# Tuning a minibinder against the sulfurtransferase TusA

TusA is a small sulfur-carrier protein, and the version targeted here comes from Variovorax. The binding site spans a loop and neighboring helices, where nonpolar side chains sit among charged ones.

Target sequence: MSDPHAAFLPARPAPTADGVDDSHGPALRIDTRGMHCPQPMLRLRKAIARSAPGRLLVLAVDDPVAFESLADALPALPVQLLGSQRDGACRIYTLLRR

The starting design is a helical minibinder of 80 residues: SNNLSESELADLIVKEMEEEADKHIEEKEKEGKKEVVEKLKRFRSGNAASKELLKELSKEEQEEIYKEMKATLEKIAALQ

Predicted starting complex, target first:
Amino acid sequence: MSDPHAAFLPARPAPTADGVDDSHGPALRIDTRGMHCPQPMLRLRKAIARSAPGRLLVLAVDDPVAFESLADALPALPVQLLGSQRDGACRIYTLLRR
Amino acid sequence: SNNLSESELADLIVKEMEEEADKHIEEKEKEGKKEVVEKLKRFRSGNAASKELLKELSKEEQEEIYKEMKATLEKIAALQ
């Protein structure tokens, strides 16, 4: 029986072609479902601070207020937005640490 | 005071955001805007729960978050 929380994460991505094993670790998961702004942003910033360039970050957010604050802030953070997916009330952001 | 520690600044930011949110909540309750009030209350709760995480950031980062939180609060308060 699937765990509803486990469904928010995409399948583990295939190994990247960057050739650096340190950057091929599993994506850093930041699950903020049930949390309200500004908690998703604060947890993202903490994860960025503890991750090296090249690391994948997967952020799950279900607070609609946080969607706008993330959209406003992401361009100024050291990440590249690779994509976002909507799963019901949840949005899942896939980010590349720069 | 002017030389607040990172812990003291985080406490002040959360306190100020709670006070600003409470003012908007009162206004929107008088206007009968129940959905906006619910969003404001969730935002207020998120701020209160964020104190320890905010303390882990530098003062510069805390000030950036404070600006973002104020902008967010005003957007919620502007909803119809």
């Amino acid at each position: 029986m699937s765990d509803p929380h486990a469904a928010f994460l995409p399948a583990r991505p295939a190994p990247t072609a960057d050739g650096v094993d340190d950057s091929h670790g599993p994506a850093l998961r930041i699950d903020t479902r049930g949390m309200h702004c500004p908690q998703p942003m604060l947890r993202l910033r903490k994860a960025i601070a503890r991750s090296a360039p090249g690391r994948l970050l997967v952020l799950a957010v279900d607070d609609p207020v946080a969607f706008e604050s993330l959209a406003d802030a992401l361009p100024a953070l050291p990440v590249q937005l690779l994509g976002s997916q909507r799963d019901g009330a949840c949005r899942i952001y896939t980010l590349l640490r720069r | 005071s002017n030389n607040l520690s990172e812990s003291e600044l985080a406490d002040l930011i959360v306190k100020e955001m709670e006070e600003e949110a409470d003012k908007h909540i009162e206004e929107k309750e008088k206007e009968g805007k129940k959905e906006v009030v619910e969003k404001l209350k969730r935002f207020r709760s998120g701020n209160a729960a964020s104190k320890e995480l905010l303390k882990e950031l530098s003062k510069e980062e805390q000030e950036e978050i404070y600006k973002e939180m104020k902008a967010t609060l005003e957007k919620i308060a502007a909803l119809q």

All structures and outcomes here are computed rather than measured, with each mutation's effect inferred from a prediction of the complex.

In the starting model, the binder's second helix lays Arg42, Phe43 and Ser50 along the target loop of His36, Cys37 and Pro38, while its Leu53 meets target Leu42, Arg43 and Lys46. The binder's third helix adds nonpolar contacts through Ile65, Met69 and Ile76. Salt bridges to target Arg45, Lys46 and Asp72 complete the interface. This is the first working design, and each candidate is built on and compared with the working design of the moment.

## Candidate 1: Arg42Tyr/Ser50Phe/Leu53Gln

Arg42Tyr/Ser50Phe/Leu53Gln is predicted to be strongly deleterious and is dropped. The original residues, all on the binder's second helix, cover target His36, Pro38 and the patch around Leu42. The mutant cannot be placed reliably on the target, so its contacts are unknown. Crowding by phenylalanine or a polar glutamine in leucine's place could be responsible, but the effects cannot be separated.

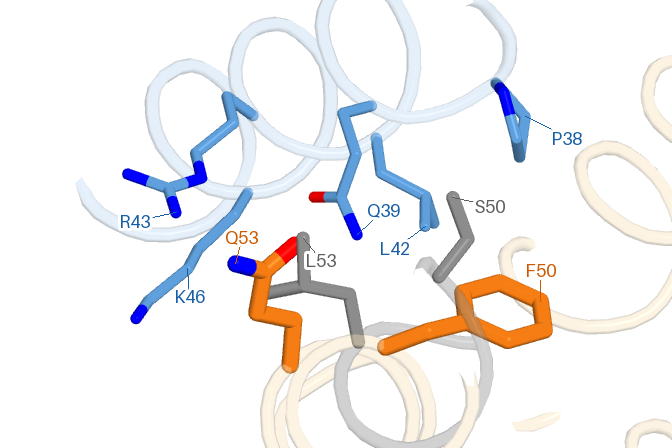
Leu53Gln and Ser50Phe, with old side chains in gray, new ones in orange, and target Pro38, Gln39, Leu42, Arg43 and Lys46 in blue. Here and below, any dashes link polar atoms that lie close in one sampled model; a bond that most other predictions lack is treated as absent in the text.

## Candidate 2: Phe43Ile/Met69Trp/Ile76Tyr

Phe43Ile/Met69Trp/Ile76Tyr is expected to hurt, so the starting design stays. Binder position 43 shifts from target Cys37 to Val65, Trp69 keeps methionine's contact with target Pro38, and Tyr76 reaches target Glu68 as well as Val65. Binder Arg42 also gains a salt bridge to target Asp63, and Ser45 a hydrogen bond to target His36. Extra contacts evidently need not mean a better fit.

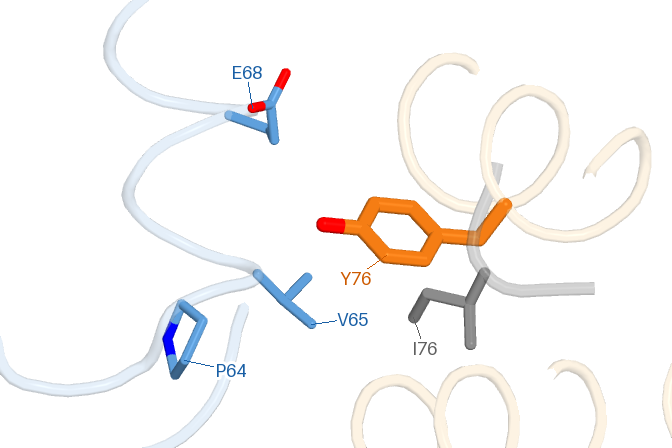
Ile76Tyr beside target Pro64, Val65 and Glu68.

## Candidate 3: Asn47Val

Asn47Val is predicted to be beneficial and joins the working design. Both side chains only graze target Cys37 and Pro38 from the second helix, and binder Ser50 loses its packing against Pro38, so the contacts offer little explanation. One inference is that a small nonpolar group suits the edge of this cysteine and proline surface better than an amide that needs hydrogen-bond partners.

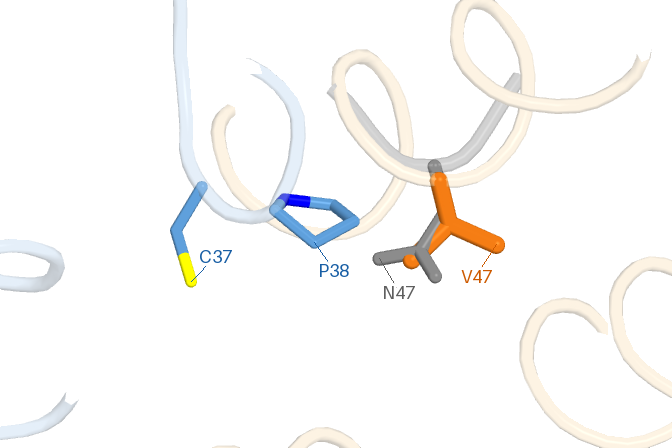
Asn47Val next to target Cys37 and Pro38.

## Candidate 4: Arg42Lys/Glu64His/Lys70Met

Arg42Lys/Glu64His/Lys70Met is expected to help, and all three mutations are carried forward. Lys42 rests against target His36 as arginine did. On the binder's third helix, position 64 only brushes target Arg45 before and after, and position 70 has no lasting contact. Binder Leu53 loses its contact with target Arg43. Nothing here clearly accounts for the gain or singles out one mutation.

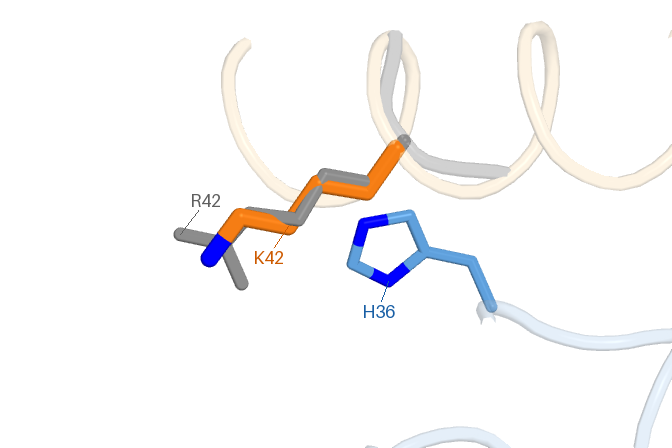
Arg42Lys alongside target His36.

## Candidate 5: Leu57Phe/Met70Lys/Glu74Arg

Leu57Phe/Met70Lys/Glu74Arg is predicted to be beneficial and becomes the working design, returning position 70 to lysine. In the loop between the binder's second and third helices, Leu57 hardly reaches target Leu42, whereas Phe57 lies against Leu42, Arg45 and Lys46. Binder Leu53 picks up target Arg43 and Lys46, while Leu54 lets go of target Leu42.

Arginine and lysine have long hydrocarbon stems that can support an aromatic ring. That makes Phe57 a plausible contributor, since binder positions 70 and 74 stay off the target, although this candidate does not isolate it.

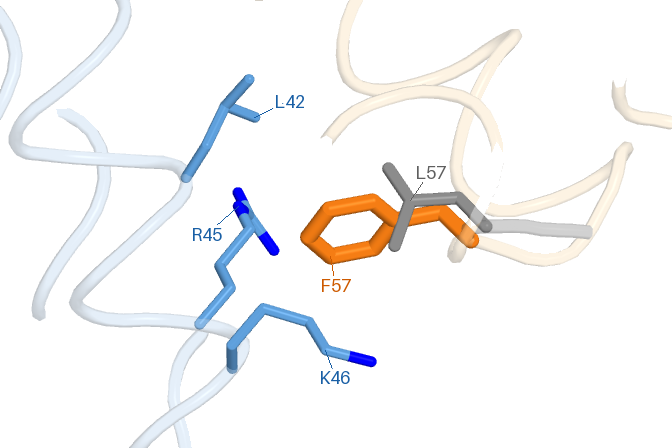
Leu57Phe with target Leu42, Arg45 and Lys46.

## Candidate 6: Glu16Arg/Lys34Thr/Ser45Glu

The prediction for Glu16Arg/Lys34Thr/Ser45Glu is neutral, and the working design is unchanged. Binder positions 16 and 34 make no stable contact with the target in either form. Glu45 leans on target His36, which the shorter serine only skims, and binder Glu56 gains a salt bridge to target Arg50. These additions bring no apparent net benefit.

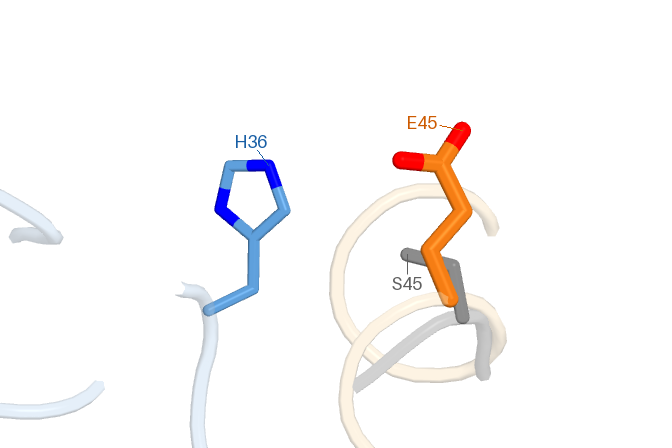
Ser45Glu near target His36.

## Candidate 7: Glu20Ala/Lys42Arg/Ser50Val

Glu20Ala/Lys42Arg/Ser50Val is expected to make little difference and is not kept. Val50 settles against target Pro38, Gln39 and Leu42 more fully than serine does, but binder Ala49 loses target Gln39 and Ile65 loses target Arg45. The gains and losses may cancel. Arg42 keeps the contact with target His36, and position 20, on the binder's first helix, remains outside the interface.

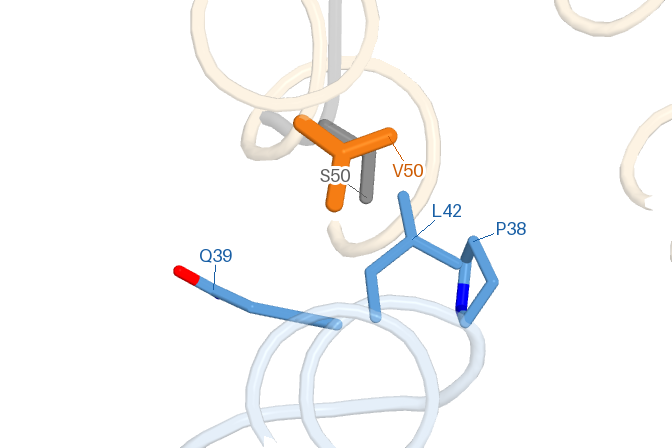
Ser50Val facing target Pro38, Gln39 and Leu42.

## Candidate 8: Lys39Leu/Leu53Val/Ile65Ala

Lys39Leu/Leu53Val/Ile65Ala is predicted to be neutral and is set aside. Val53 holds target Leu42 but gives up Arg43 and Lys46. Ala65 loses target Arg45 and scarcely reaches Leu42, while the new Leu39 just brushes target Val65. Among other shifts, binder Leu54 moves onto target Leu42 and Phe43 onto target Pro38. Smaller nonpolar residues seem tolerable here, perhaps because their neighbors compensate.

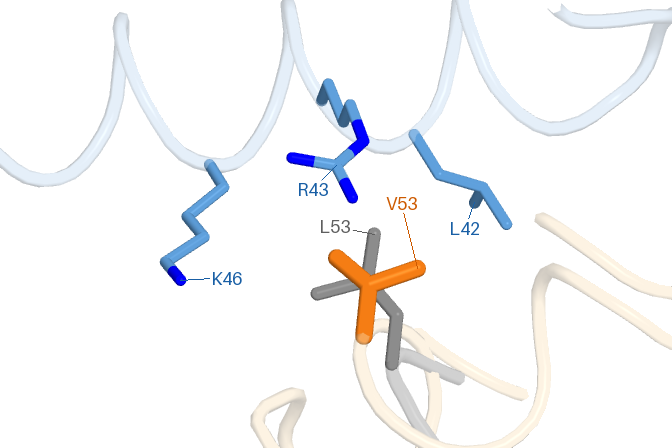
Leu53Val with target Leu42, Arg43 and Lys46.

## Candidate 9: Gly46Gln/Ala49Gln/Thr72Tyr

Gly46Gln/Ala49Gln/Thr72Tyr is expected to hurt and goes no further. Gly46 and Thr72 make only glancing contacts in the working design. Gln46 now hydrogen bonds to the backbone of target His36, and Tyr72 lies against target Cys37, Asp63, Val65 and Ala66, with a hydrogen bond to Asp63.

However, Gln49 largely loses alanine's contact with target Gln39, Leu53 leaves target Arg43 and Lys46, and Glu56 stops packing against that lysine. Added bulk at one end of the interface may disturb the fit at the other.

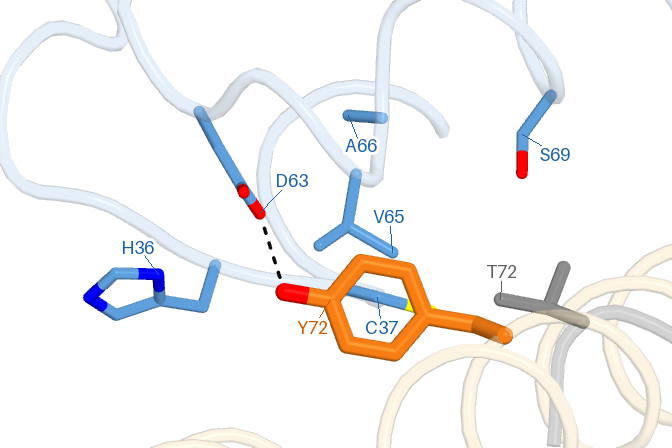
Thr72Tyr among target His36, Cys37, Asp63, Val65, Ala66 and Ser69.

## Candidate 10: Lys42His/Ser50Ile/Glu56Trp

Lys42His/Ser50Ile/Glu56Trp is expected neither to help nor to hurt, so the working design stands. His42 still meets target His36, and Ile50 fills in against target Pro38, Gln39 and Leu42. Trp56 exchanges the salt bridge with target Lys46 for broader packing across the target's Lys46, Ala49 and Arg50. The binder's own Ala49 and Leu53 lose target Gln39 and Lys46, respectively. The salt bridge appears replaceable, at least in this combination.

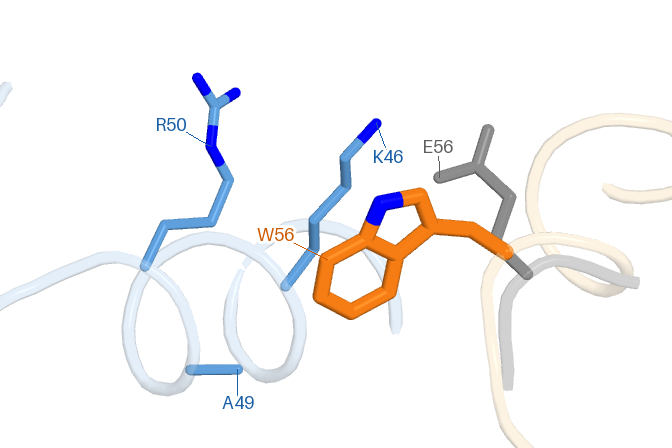
Glu56Trp beside target Lys46, Ala49 and Arg50.

## Candidate 11: Phe43Arg

Phe43Arg is predicted to be strongly deleterious and is rejected. Arginine retains phenylalanine's contact with target Cys37 and adds Val65, while binder Ser50 gains target Pro38 and Ala49 loses target Gln39. Such modest shifts hardly explain so large a penalty from a single mutation. The likelier cause is chemical: a charged group must shed water to sit against cysteine and valine, which offer no opposite charge in return.

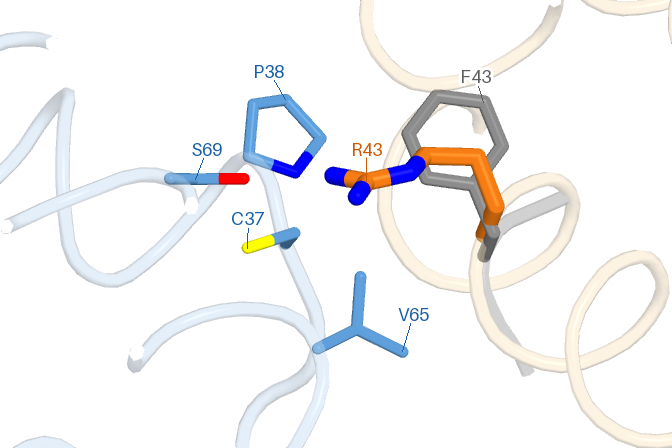
Phe43Arg among target Cys37, Pro38, Val65 and Ser69.

## Candidate 12: Lys42Ser/Ser50Met/Met69Ile

A deleterious effect is predicted for Lys42Ser/Ser50Met/Met69Ile, which is discarded. Ser42 still contacts target His36, Met50 rests on target Pro38 and Leu42, and Ile69 keeps the contact with Pro38. Binder Leu54 gains target Leu42, but Lys75 loses a salt bridge to target Glu68. That loss could matter, as could replacing a flexible methionine with a branched isoleucine, but the cause is unresolved.

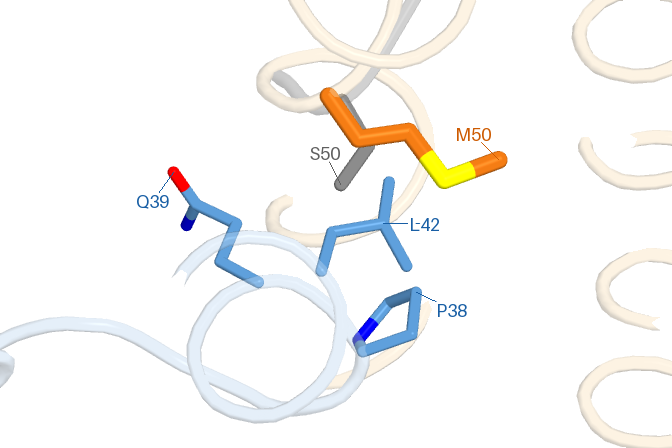
Ser50Met near target Pro38, Gln39 and Leu42.

## Candidate 13: Phe43Trp/Ile65Thr/Glu68Pro

Phe43Trp/Ile65Thr/Glu68Pro is expected to hurt badly and is not adopted. Trp43 stays on target Cys37, and Thr65 keeps target Leu42 but loses Arg45. Proline at binder position 68 removes a salt bridge to that same arginine. Lacking a backbone amide hydrogen, proline may also distort the third helix. It is a natural suspect, though the bulkier tryptophan and more polar threonine may share the blame.

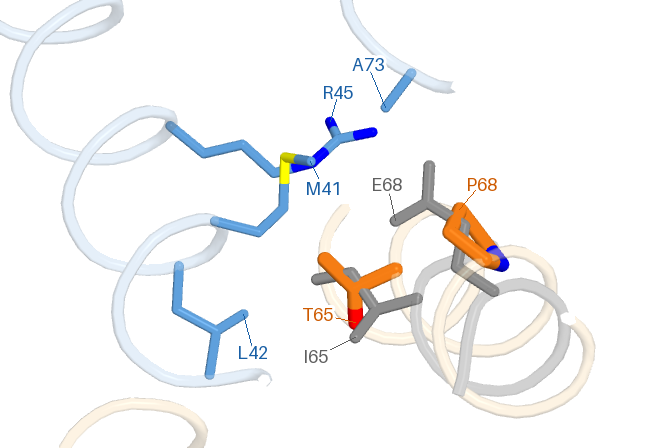
Ile65Thr and Glu68Pro opposite target Met41, Leu42, Arg45 and Ala73.

## Candidate 14: Lys42Tyr

Lys42Tyr is predicted to be neutral, so lysine stays. The ring takes over the contact with target His36, while binder Ile65 slips off target Arg45. Position 42 seems to accept quite different side chains. This also suggests that tyrosine was not the main problem in candidate 1, although the surrounding sequence has since changed.

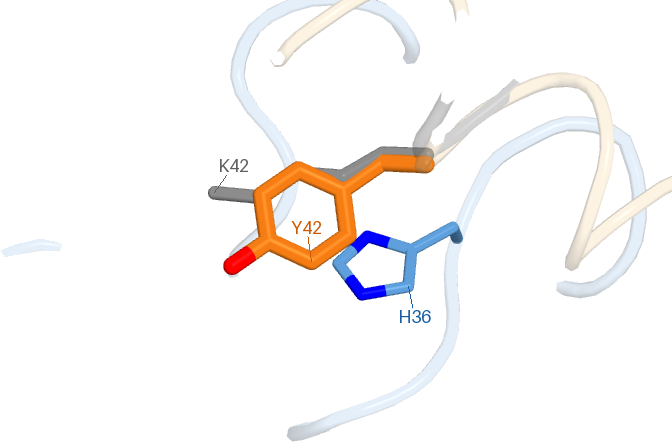
Lys42Tyr next to target His36.

## Candidate 15: Phe43Leu

Little change is expected from Phe43Leu, and phenylalanine is retained. Leucine sits against target Cys37 as the ring does, and binder Ala49 loses target Gln39. That loss also occurs with Phe43Arg, so it is unlikely to explain arginine's penalty. Together, the two single mutations suggest that position 43 needs a nonpolar side chain, which need not be aromatic.

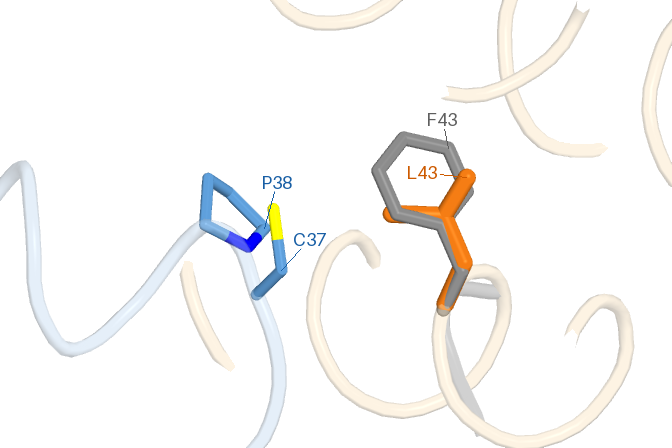
Phe43Leu with target Cys37 and Pro38.

## Candidate 16: Phe57Glu

Phe57Glu is predicted to be neutral and is not carried forward. The ring's packing against target Leu42, Arg45 and Lys46 gives way to a salt bridge with Arg45. Binder Glu61 also pairs with that arginine as binder Glu68 releases it. Meanwhile, Ile65 gains target Met41 and Leu53 loses target Arg43. This basic patch apparently accepts either packing along its side chains or pairing with its charge.

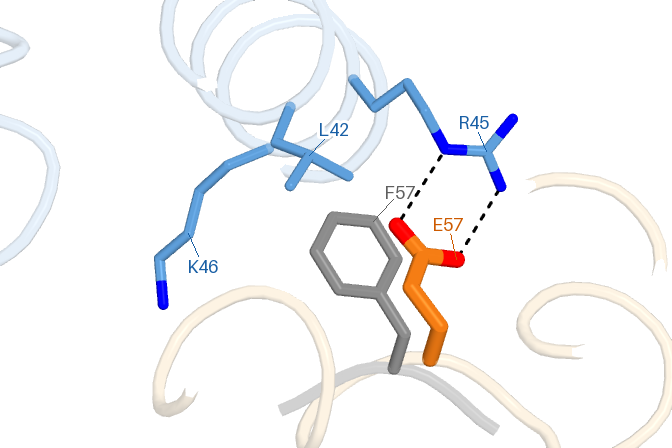
Phe57Glu beside target Leu42, Arg45 and Lys46.

## The final design

The best design overall is candidate 5: SNNLSESELADLIVKEMEEEADKHIEEKEKEGKKEVVEKLKKFRSGVAASKELLKEFSKEEQEHIYKEMKATLRKIAALQ

It carries Arg42Lys/Asn47Val/Leu57Phe/Glu64His/Glu74Arg. Together these mutations are predicted to be strongly beneficial relative to the start, and the interface is modelled with confidence.

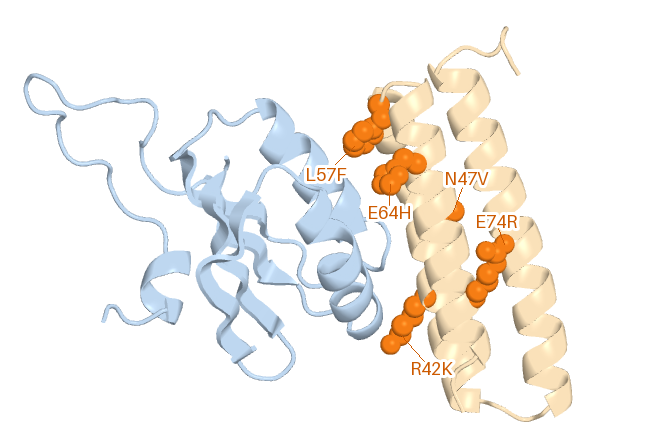
The final complex, with the target in pale blue, the binder in pale orange and side chains that differ from the start as orange spheres.

## What TusA wants from a binder

The predictions favor nonpolar cover for target Cys37 and Pro38, supplied by binder Phe43, Val47 and Met69. The clearest evidence is at position 43, where leucine matches phenylalanine, and at position 47, where valine outperforms asparagine.

Around target Leu42, Arg45 and Lys46, the favored design uses Leu53, Phe57 and Ile65, with salt bridges from binder Glu56 and Glu68. This region looks more adaptable, accepting glutamate at position 57 and, in combination, smaller nonpolar residues at 53 and 65. Farther along the third helix, Lys75 pairs with target Glu68 and Asp72, and Ile76 covers target Val65. Binder position 42 can meet target His36 with lysine, arginine, histidine or tyrosine.

Above all, the predictions argue against arginine at binder position 43. With less certainty, because the mutations come in groups, they discourage proline in the third helix, glutamine at 53, phenylalanine or methionine at 50, replacing Met69, and enlarging positions 46, 49 and 72 together. They favor matching the chemistry of each patch over simply adding contacts.